Q: The target is a DUF4198 domain-containing protein from Gimesia, possibly just one domain of it: MVDESQSVEITGVVKLDGKPLTDAQVSFLPADGDALVGTAMTMTDSQGKYTVAVNAPREYKVNVDRMMNGGPNPKLKEYQGEETPLKADVSDANKSFDFDLKSAQ

The starting binder is a nanobody, numbered sequentially along its chain: QVQLVESGGGLVQAGGSLRLSCAASGNIPSDAAMGWYRQTPGSQRELVATILVRGGRLAGNTNYVDSVKGRFTISGDNAKNTVYLQMSSLKPEDTAVYYCNLFGVEAPTLKPYYYWGQGTQVTVSS

Here is the predicted structure of the unmutated complex.
Amino acid sequence: MVDESQSVEITGVVKLDGKPLTDAQVSFLPADGDALVGTAMTMTDSQGKYTVAVNAPREYKVNVDRMMNGGPNPKLKEYQGEETPLKADVSDANKSFDFDLKSAQ
Amino acid sequence: QVQLVESGGGLVQAGGSLRLSCAASGNIPSDAAMGWYRQTPGSQRELVATILVRGGRLAGNTNYVDSVKGRFTISGDNAKNTVYLQMSSLKPEDTAVYYCNLFGVEAPTLKPYYYWGQGTQVTVSS
């Protein structure tokens, strides 16, 4: 049984309110709910850049958080949970995903 | 549900070395980021280093803040569910309380969560 999906390295830049979002957690959760594919996680660097390997081709819901006071950052609450608007439709042709985020009021 | 216990902190002279340990127990998720943060009085906790947990293993990618690259190494021992921070070429600026951390995202809700240890003091004298 050959699985046509494969591990693909993706990259991108995360910004918050126009500035690189450093030291942030970026999580990729399979949108189709396949139990054999887990959440892939990575961190942004000092320039807001991340690199992570994910199973592909596959669509992901994306969570972004930047710890505040030891917990989830309230400025990023729109990007936390099931209602996140962030998606990554990963394929051989689509391996770069930038996220330009706005602080919650 | 996850308990993190740090050890290995202490007083060391500049240029010296310390190894911090963080033992994890409880319901450790198969996908997470584990690592170390540090804090000085009057500041928020800042990232030091992370190692990814993938498929339940501490063999994922590592990440370091620029100020510690080349001096600190994060690693894991899957048999002991333990993460290490090997600190070398220590500077007075490295003085802080070091906290072990686990970050995860609950599926399918995508709610982020953090677990923290109690912290271990590292003091680097000149």
């Amino acid at each position: 049984m050959v699985d046509e999906s494969q591990s693909v390295e993706i990259t991108g830049v995360v910004k918050l309110d126009g500035k690189p979002l450093t030291d942030a957690q970026v999580s990729f959760l399979p949108a189709d709910g396949d139990a054999l594919v887990g959440t892939a996680m990575t961190m942004t660097d000092s320039q807001g850049k991340y690199t992570v390997a994910v199973n592909a081709p596959r669509e992901y819901k994306v969570n972004v958080d930047r710890m505040m006071n030891g917990g989830p950052n309230p400025k990023l609450k729109e990007y936390q949970g099931e209602e996140t608007p962030l998606k990554a439709d990963v394929s051989d042709a689509n391996k770069s995903f930038d996220f330009d985020l706005k602080s919650a009021q | 549900q996850v308990q993190l216990v740090e050890s290995g902190g202490g007083l060391v002279q500049a240029g010296g070395s310390l190894r911090l340990s963080c033992a994890a127990s409880g319901n450790i998720p198969s996908d997470a980021a584990m690592g170390w943060y540090r804090q000085t009085p009057g500041s928020q906790r800042e990232l030091v280093a992370t190692i990814l947990v993938r498929g339940g293993r501490l063999a994922g990618n590592t990440n370091y803040v620029d100020s510690v690259k080349g001096r600190f190494t994060i690693s894991g021992d899957n048999a002991k569910n333990t993460v290490y921070l090997q600190m070398s070429s220590l500077k007075p600026e490295d003085t802080a309380v070091y906290y072990c951390n686990l970050f995860g995202v609950e599926a399918p809700t995508l709610k982020p969560y953090y677990y923290w240890g109690q912290g271990t003091q590292v003091t680097v004298s000149s």

Where do they meet?

A: The nanobody covers a target sheet bearing Gln25, Leu29, Met41 and Met43, along with neighbouring loops. Its CDR3 runs from Phe103, on the target's Gln25 and Met41, through Leu110, on the target's Leu29, to Tyr114, which hydrogen-bonds to the target's Gln25 and Asp65. CDR1, CDR2 and framework residues also take part. All structures and binding effects here come from computer modelling, not measurement.

Q: In the first round, does the CDR3 swap Ala107Leu hurt the nanobody's binding?

A: No, it is predicted to help, and it is kept. Alanine only grazes the target's Leu29, whereas leucine packs against Ala35 and Leu36 in a target loop. Reaching this hydrophobic patch probably outweighs losses elsewhere, including the bond from binder Tyr37 to the target's Gln25.

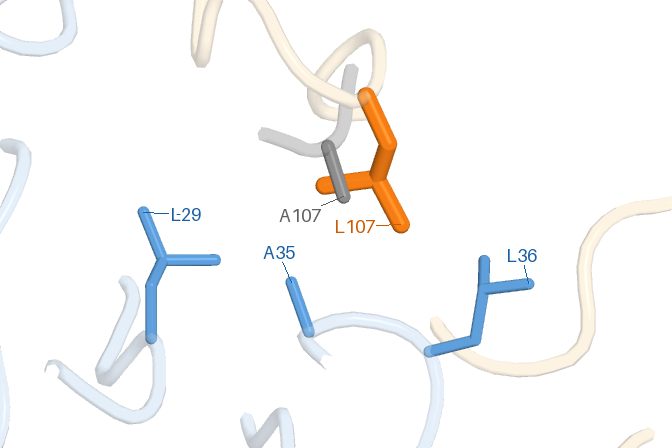
Ala107Leu near the target's Leu29, Ala35 and Leu36, with the old side chain gray, the new one orange and target residues blue. These views use one predicted model apiece and draw its polar contacts as dashes; the description keeps to bonds found in a majority of the models.

Q: What would you expect from adding Arg54Pro in CDR2 and Phe103Ala, Leu107Gln and Leu110Ile in CDR3?

A: Expect much weaker binding, so Ala107Leu alone stays the best design so far. Ala103 hardly reaches the target's Gln25 and Met41, and polar Gln107 only brushes the patch that leucine covers. Pro54 loses a bond to the backbone of the target's Ala53, and Ile110 loses one to the target's Gly81. Lost hydrophobic packing is a plausible cause, but no single swap can be blamed.

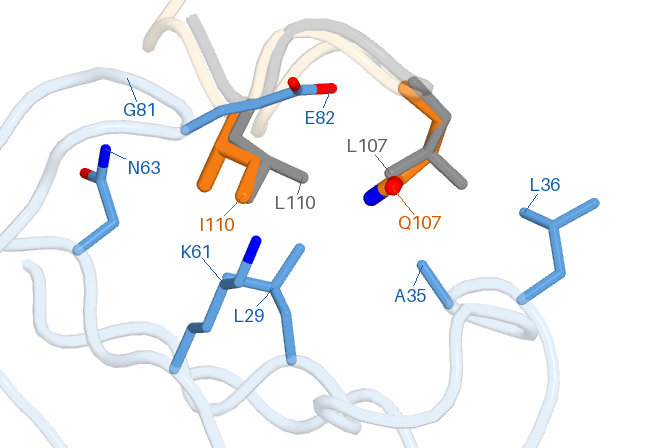
Leu110Ile and Leu107Gln, with the target's Leu29, Ala35, Leu36, Asn63 and Gly81.

Q: Is a variant with Phe103Asn, Leu110Tyr, Lys111Leu and Pro112Ser, all in CDR3, a poorer binder than the best design so far?

A: Yes, it is predicted to be poorer and is dropped. Tyr110 gains bonds to the backbone of the target's Pro30 and Ala31, but Asn103 lacks the ring's packing, and Ser112 gives up proline's contacts with the target's Asp65, Pro72 and Gln80. Position 111 has little contact either way. The losses seem to outweigh anything tyrosine adds.

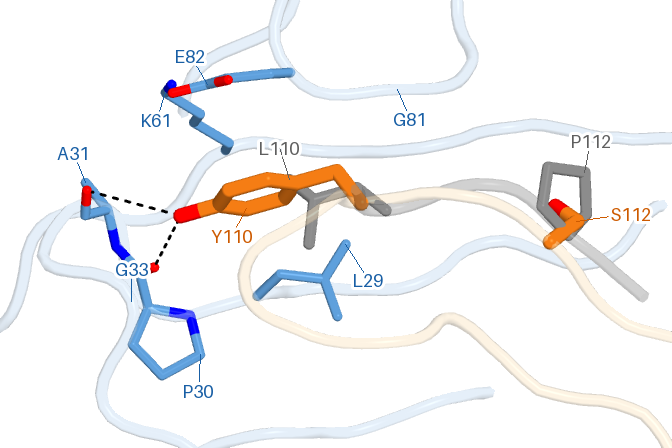
Leu110Tyr and Pro112Ser, with the target's Leu29, Pro30, Ala31, Lys61 and Gly81.

Q: Is Thr50Arg, in CDR2, a neutral change for binding?

A: No, it is computed to be detrimental, and threonine stays. Both residues lie against the target's Met43, so the contacts don't explain the drop. A long, charged side chain may simply sit badly beside methionine.

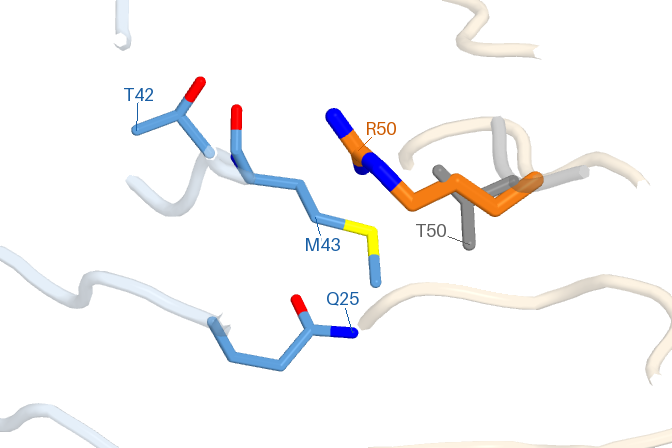
Thr50Arg beside the target's Gln25, Thr42 and Met43.

Q: Is Asp31Phe, in CDR1, an upgrade or a downgrade?

A: A predicted downgrade, so it is set aside. Aspartate rests on the target's Thr39, and phenylalanine extends that contact to Ala40 and Met41. However, binder Val105 loses the target's Met41, and binder Arg54 and Leu110 lose hydrogen bonds. In this setting, the ring may gain its contacts at other residues' expense.

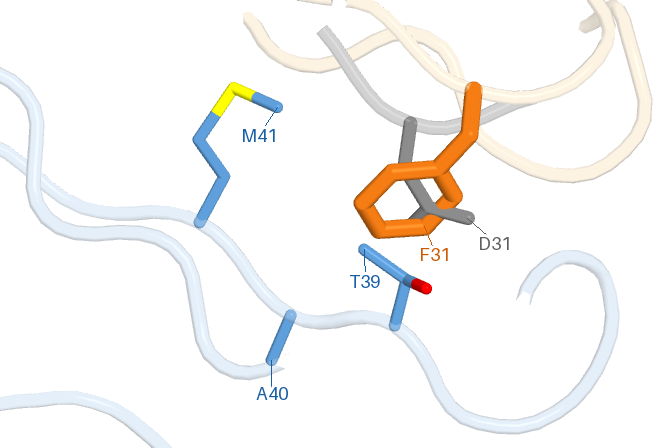
Asp31Phe with the target's Thr39, Ala40 and Met41.

Q: Do Ala32Tyr in CDR1 and Val105Tyr in CDR3 together hurt binding?

A: Yes, severely in the prediction, and neither is kept. Tyr32, like alanine, only skims the target's Met41. Tyr105 retains valine's contacts with the target's Leu29 and Met41 and adds a bond to Ser27. Meanwhile binder Asp31 loses the target's Thr39, and binder Leu107 loses the target's Ala35. The added bulk may displace these neighbours.

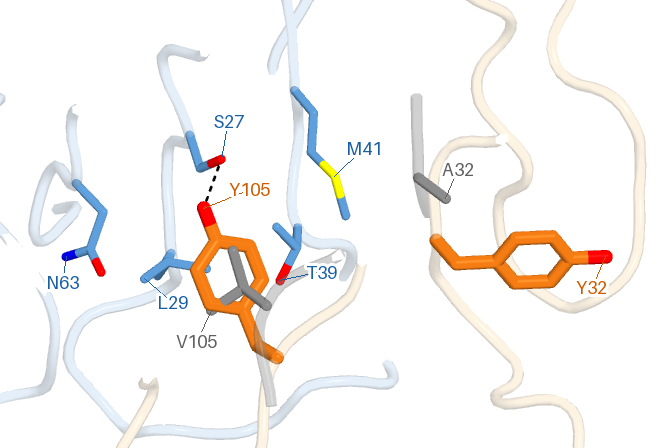
Val105Tyr and Ala32Tyr, with the target's Ser27, Leu29, Thr39, Met41 and Asn63.

Q: What would you expect from Ser30Asn in CDR1 with Leu107Phe?

A: Expect weaker binding, so both are dropped. Position 30 has no stable contact before or after. Phe107 leaves the target's Ala35 and Leu36 for Gly33, suggesting that this patch needs the right shape as well as a hydrophobic partner.

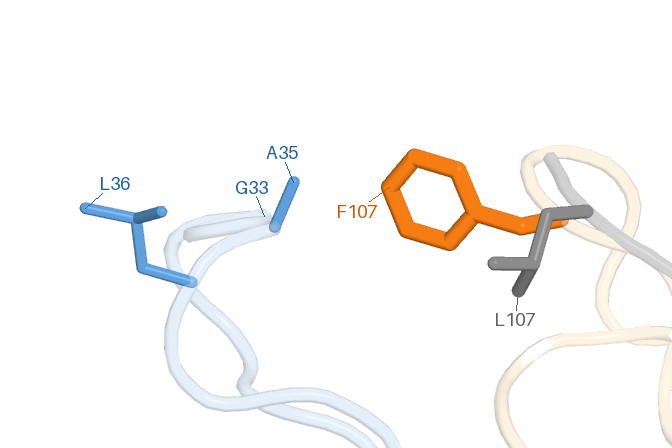
Leu107Phe with the target's Gly33, Ala35 and Leu36.

Q: Is a variant with Thr50Arg and the CDR3 swaps Thr109Ile, Leu110Ala and Lys111Arg a poorer binder?

A: Yes, the model rates it poorer, and the best design so far stands. Ile109 keeps the backbone bond to the target's Glu82, and Arg111 finds no lasting partner. Ala110 holds the target's Gly81 but loses Leu29, Asn63 and Glu82. That may matter, though Thr50Arg, still against the target's Met43, is unfavourable even alone.

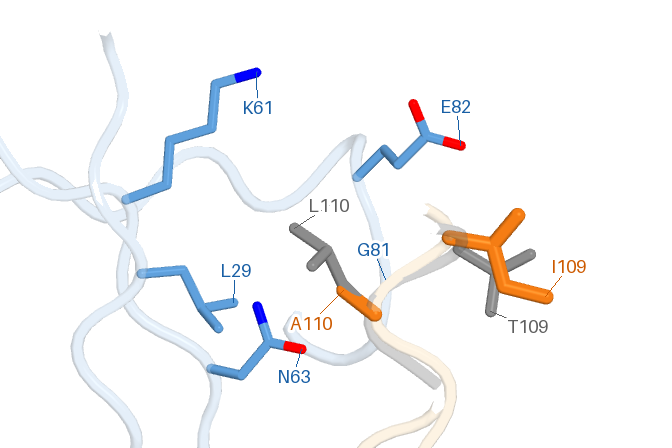
Leu110Ala and Thr109Ile, with the target's Leu29, Asn63, Gly81 and Glu82.

Q: Is the pairing of Ala33Phe in CDR1 and Pro108Arg in CDR3 neutral?

A: No, it is predicted to be beneficial, and both swaps join the best design so far. Where alanine scarcely meets the target's Met41, phenylalanine spreads over Gln25, Met41, Thr42 and Met43. Flexible methionines make good partners for an aromatic ring. Arg108, like proline, only grazes the target's Glu82, so the contacts point to position 33, although neither swap is isolated.

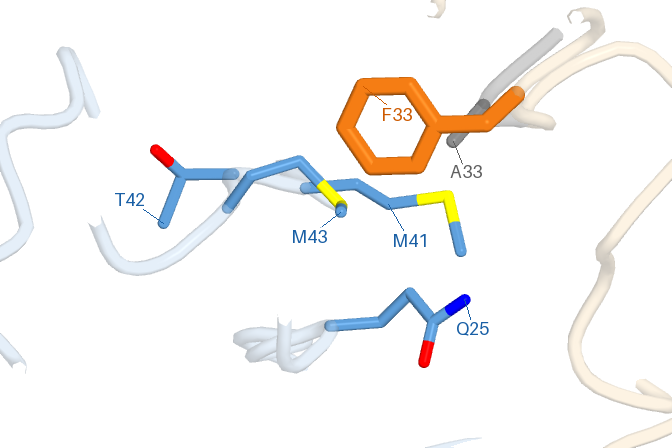
Ala33Phe with the target's Gln25, Met41, Thr42 and Met43.

Q: Is Leu110Asn an upgrade or a downgrade?

A: Neither; it is a sideways move in the model, and leucine stays. Asparagine still touches the target's Leu29 and Gly81, loses Glu82, and adds hydrogen bonds to Asn63 and the Gly81 backbone. Those bonds may just repay the cost of burying a polar group.

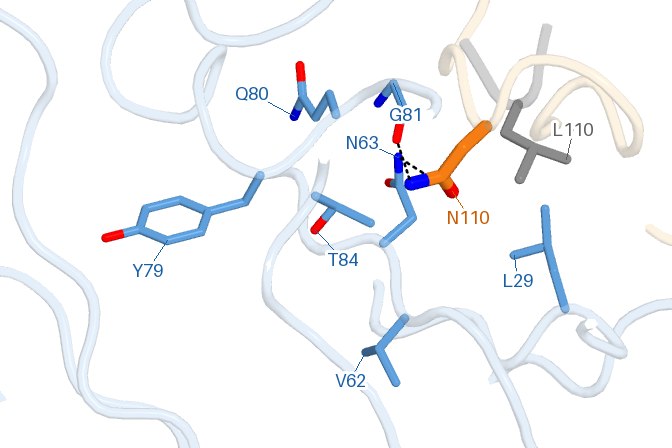
Leu110Asn with the target's Leu29, Asn63, Gln80 and Gly81.

Q: Does combining Leu52Ile in CDR2 with Arg108His, Pro112Ser and Tyr114Arg in CDR3 hurt binding?

A: Yes, predicted binding falls sharply, and the set is dropped. The complex cannot be modelled reliably, so the new contacts are unknown. Binder Leu52 and Arg108 have little contact to lose. Binder Pro112 and Tyr114, however, both pack against the target's Asp65 and Pro72, and the tyrosine bonds to the target's Gln25, Asp65 and Met67 backbone. Replacing both may remove an anchor.

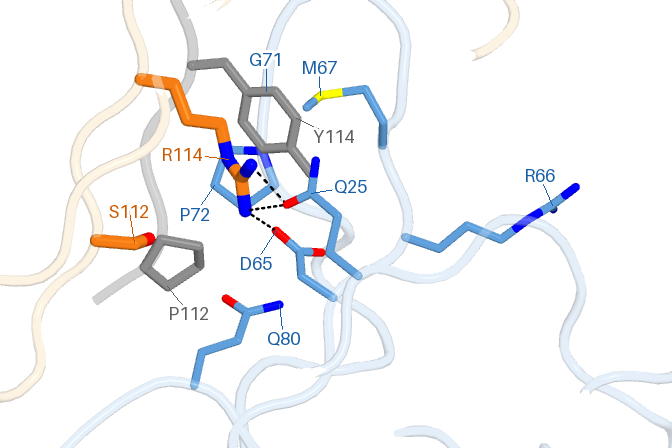
Tyr114Arg and Pro112Ser, with the target's Gln25, Asp65, Met67, Pro72 and Gln80.

Q: What would you expect from Asp31Tyr with Phe103Asn?

A: Expect far weaker binding, so neither is carried forward. Tyr31 adds contact with the target's Ala40 and a bond to the Thr39 backbone, but Asn103 nearly lets go of the target's Gln25 and Met41. Binder Phe33 also loses the target's Gln25, and binder Thr109 its bond to the target's Glu82. The ring at 103 may support the surrounding interface.

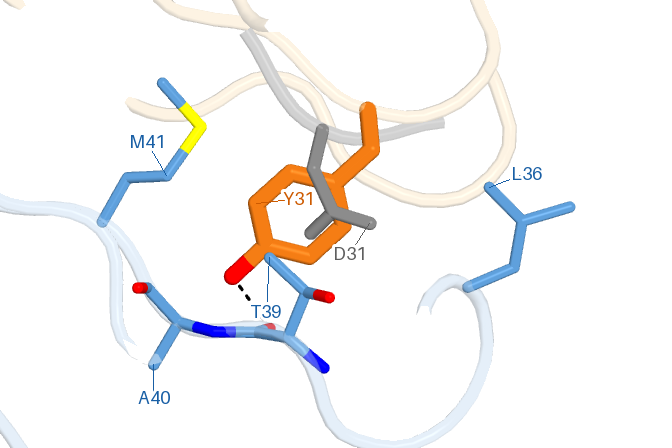
Asp31Tyr with the target's Leu36, Thr39, Ala40 and Met41.

Q: Is a variant with Asp31Phe, Phe33Leu, Leu110Phe and the CDR2 swap Gly55Tyr a poorer binder?

A: No, it is predicted to bind better and becomes the best design so far. Phe31 now lies on the target's Leu36 and Thr39, away from Met41, while Leu33 keeps the target's Gln25, Met41 and Met43. Phe110 adds the target's Lys61 to leucine's contacts, and Tyr55 brushes the target's loop from Leu36 to Gly38, where glycine has no steady contact. Binder Tyr37 regains its bond to the target's Gln25. Asp31Phe is unfavourable alone in an earlier design, so either its new surroundings suit it or the other swaps compensate.

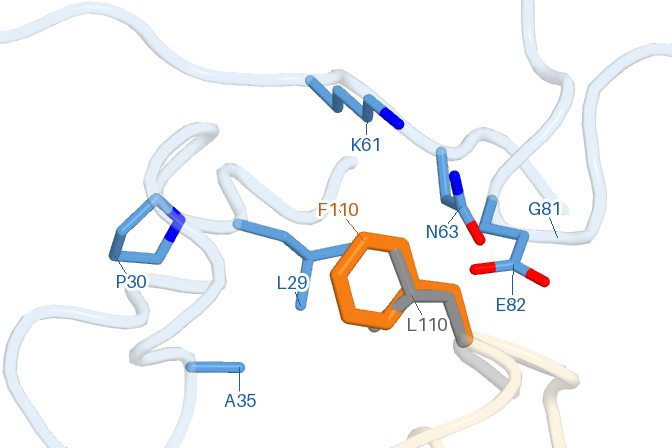
Leu110Phe with the target's Leu29, Lys61, Gly81 and Glu82.

Q: Are Ser30Asn, Phe31Ala, Arg54Lys and Phe110Tyr neutral together?

A: Yes, about neutral by prediction, and they are not adopted. Ala31 loses the target's Leu36, but Asn30 now packs against it and bonds to its backbone. Lys54 makes only glancing contact, and Tyr110 keeps phenylalanine's partners except the target's Lys61. Gains and losses may cancel.

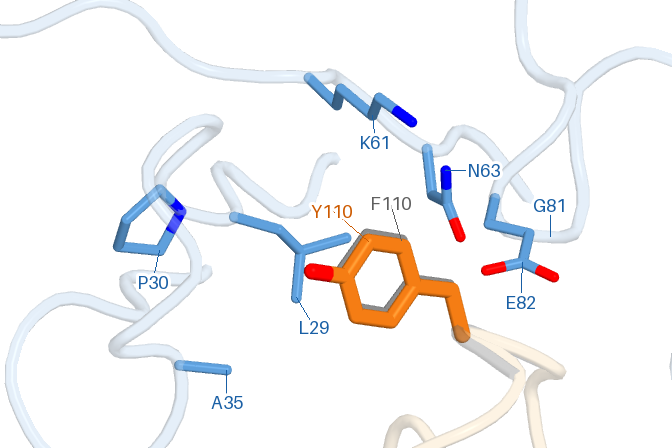
Phe110Tyr with the target's Leu29, Lys61, Gly81 and Glu82.

Q: Is Ala32Pro an upgrade or a downgrade?

A: A computed downgrade, so alanine stays. Its faint contact with the target's Met41 disappears, and binder Leu33 and Tyr37 both lose the target's Gln25. Proline restricts the backbone and may shift CDR1.

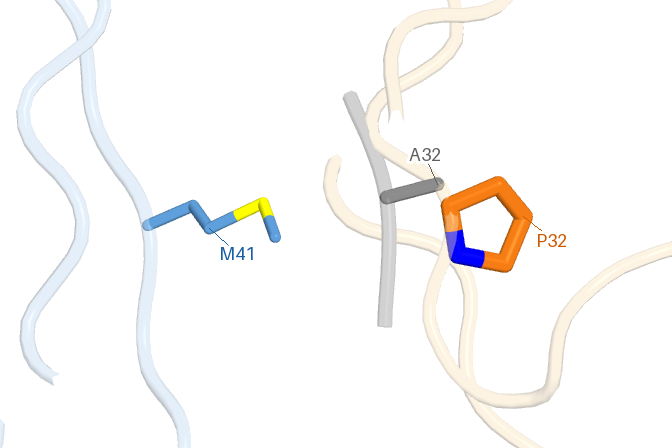
Ala32Pro near the target's Met41.

Q: Do Tyr55Leu and Phe103Val hurt binding?

A: Yes, the predicted loss is large, and both are dropped. Position 55 only skims the target either way. Val103 keeps the target's Gln25 but loses Met41, as does binder Val105, and binder Tyr37 and Tyr114 lose hydrogen bonds. Valine is hydrophobic but probably too short to replace the ring.

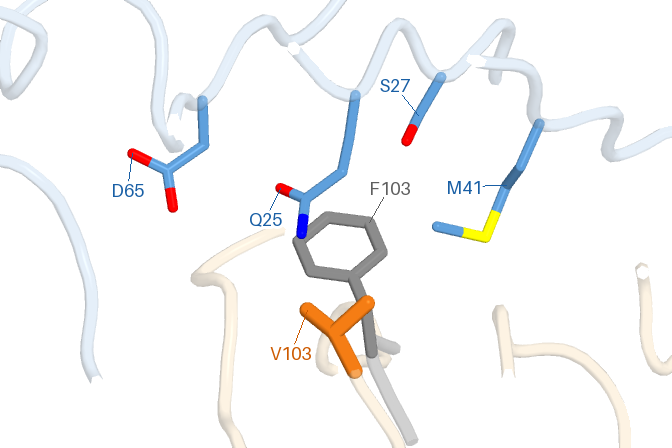
Phe103Val with the target's Gln25, Ser27, Met41 and Asp65.

Q: Which design is best overall?

A: The one carrying Asp31Phe, Ala33Leu, Gly55Tyr, Ala107Leu, Pro108Arg and Leu110Phe relative to the start. It has a confidently modelled interface and is predicted to bind far better than the starting nanobody.

Its sequence is: QVQLVESGGGLVQAGGSLRLSCAASGNIPSFALMGWYRQTPGSQRELVATILVRYGRLAGNTNYVDSVKGRFTISGDNAKNTVYLQMSSLKPEDTAVYYCNLFGVELRTFKPYYYWGQGTQVTVSS

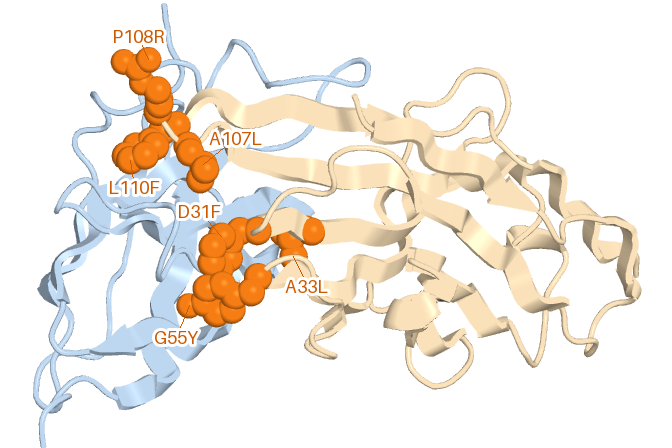
The final complex, with the target pale blue, the binder pale orange and side chains that differ from the start as orange spheres.

Q: What does this target want from a binder?

A: The predictions favour hydrophobic cover for the target's Leu29, Met41 and Met43 and its Ala35–Leu36 patch. On the binder, that means phenylalanine at 103, leucine or phenylalanine at 33, and leucine at 107, the only gain traced to a single swap. They also favour keeping binder Pro112 and Tyr114 against the target's Asp65 and Pro72. Binder position 110 accepts leucine, phenylalanine or asparagine, each bonding through its backbone to the target's Gly81, while the value of a ring at 31 appears to depend on its neighbours.

The predictions disfavour arginine at binder position 50 and proline at 32. Smaller residues at 103, tyrosines at 32 and 105, and glutamine or phenylalanine at 107 also look best avoided, though these appear only in combinations. Added bulk seems to pay when it reaches uncovered target surface and leaves the main contacts in place.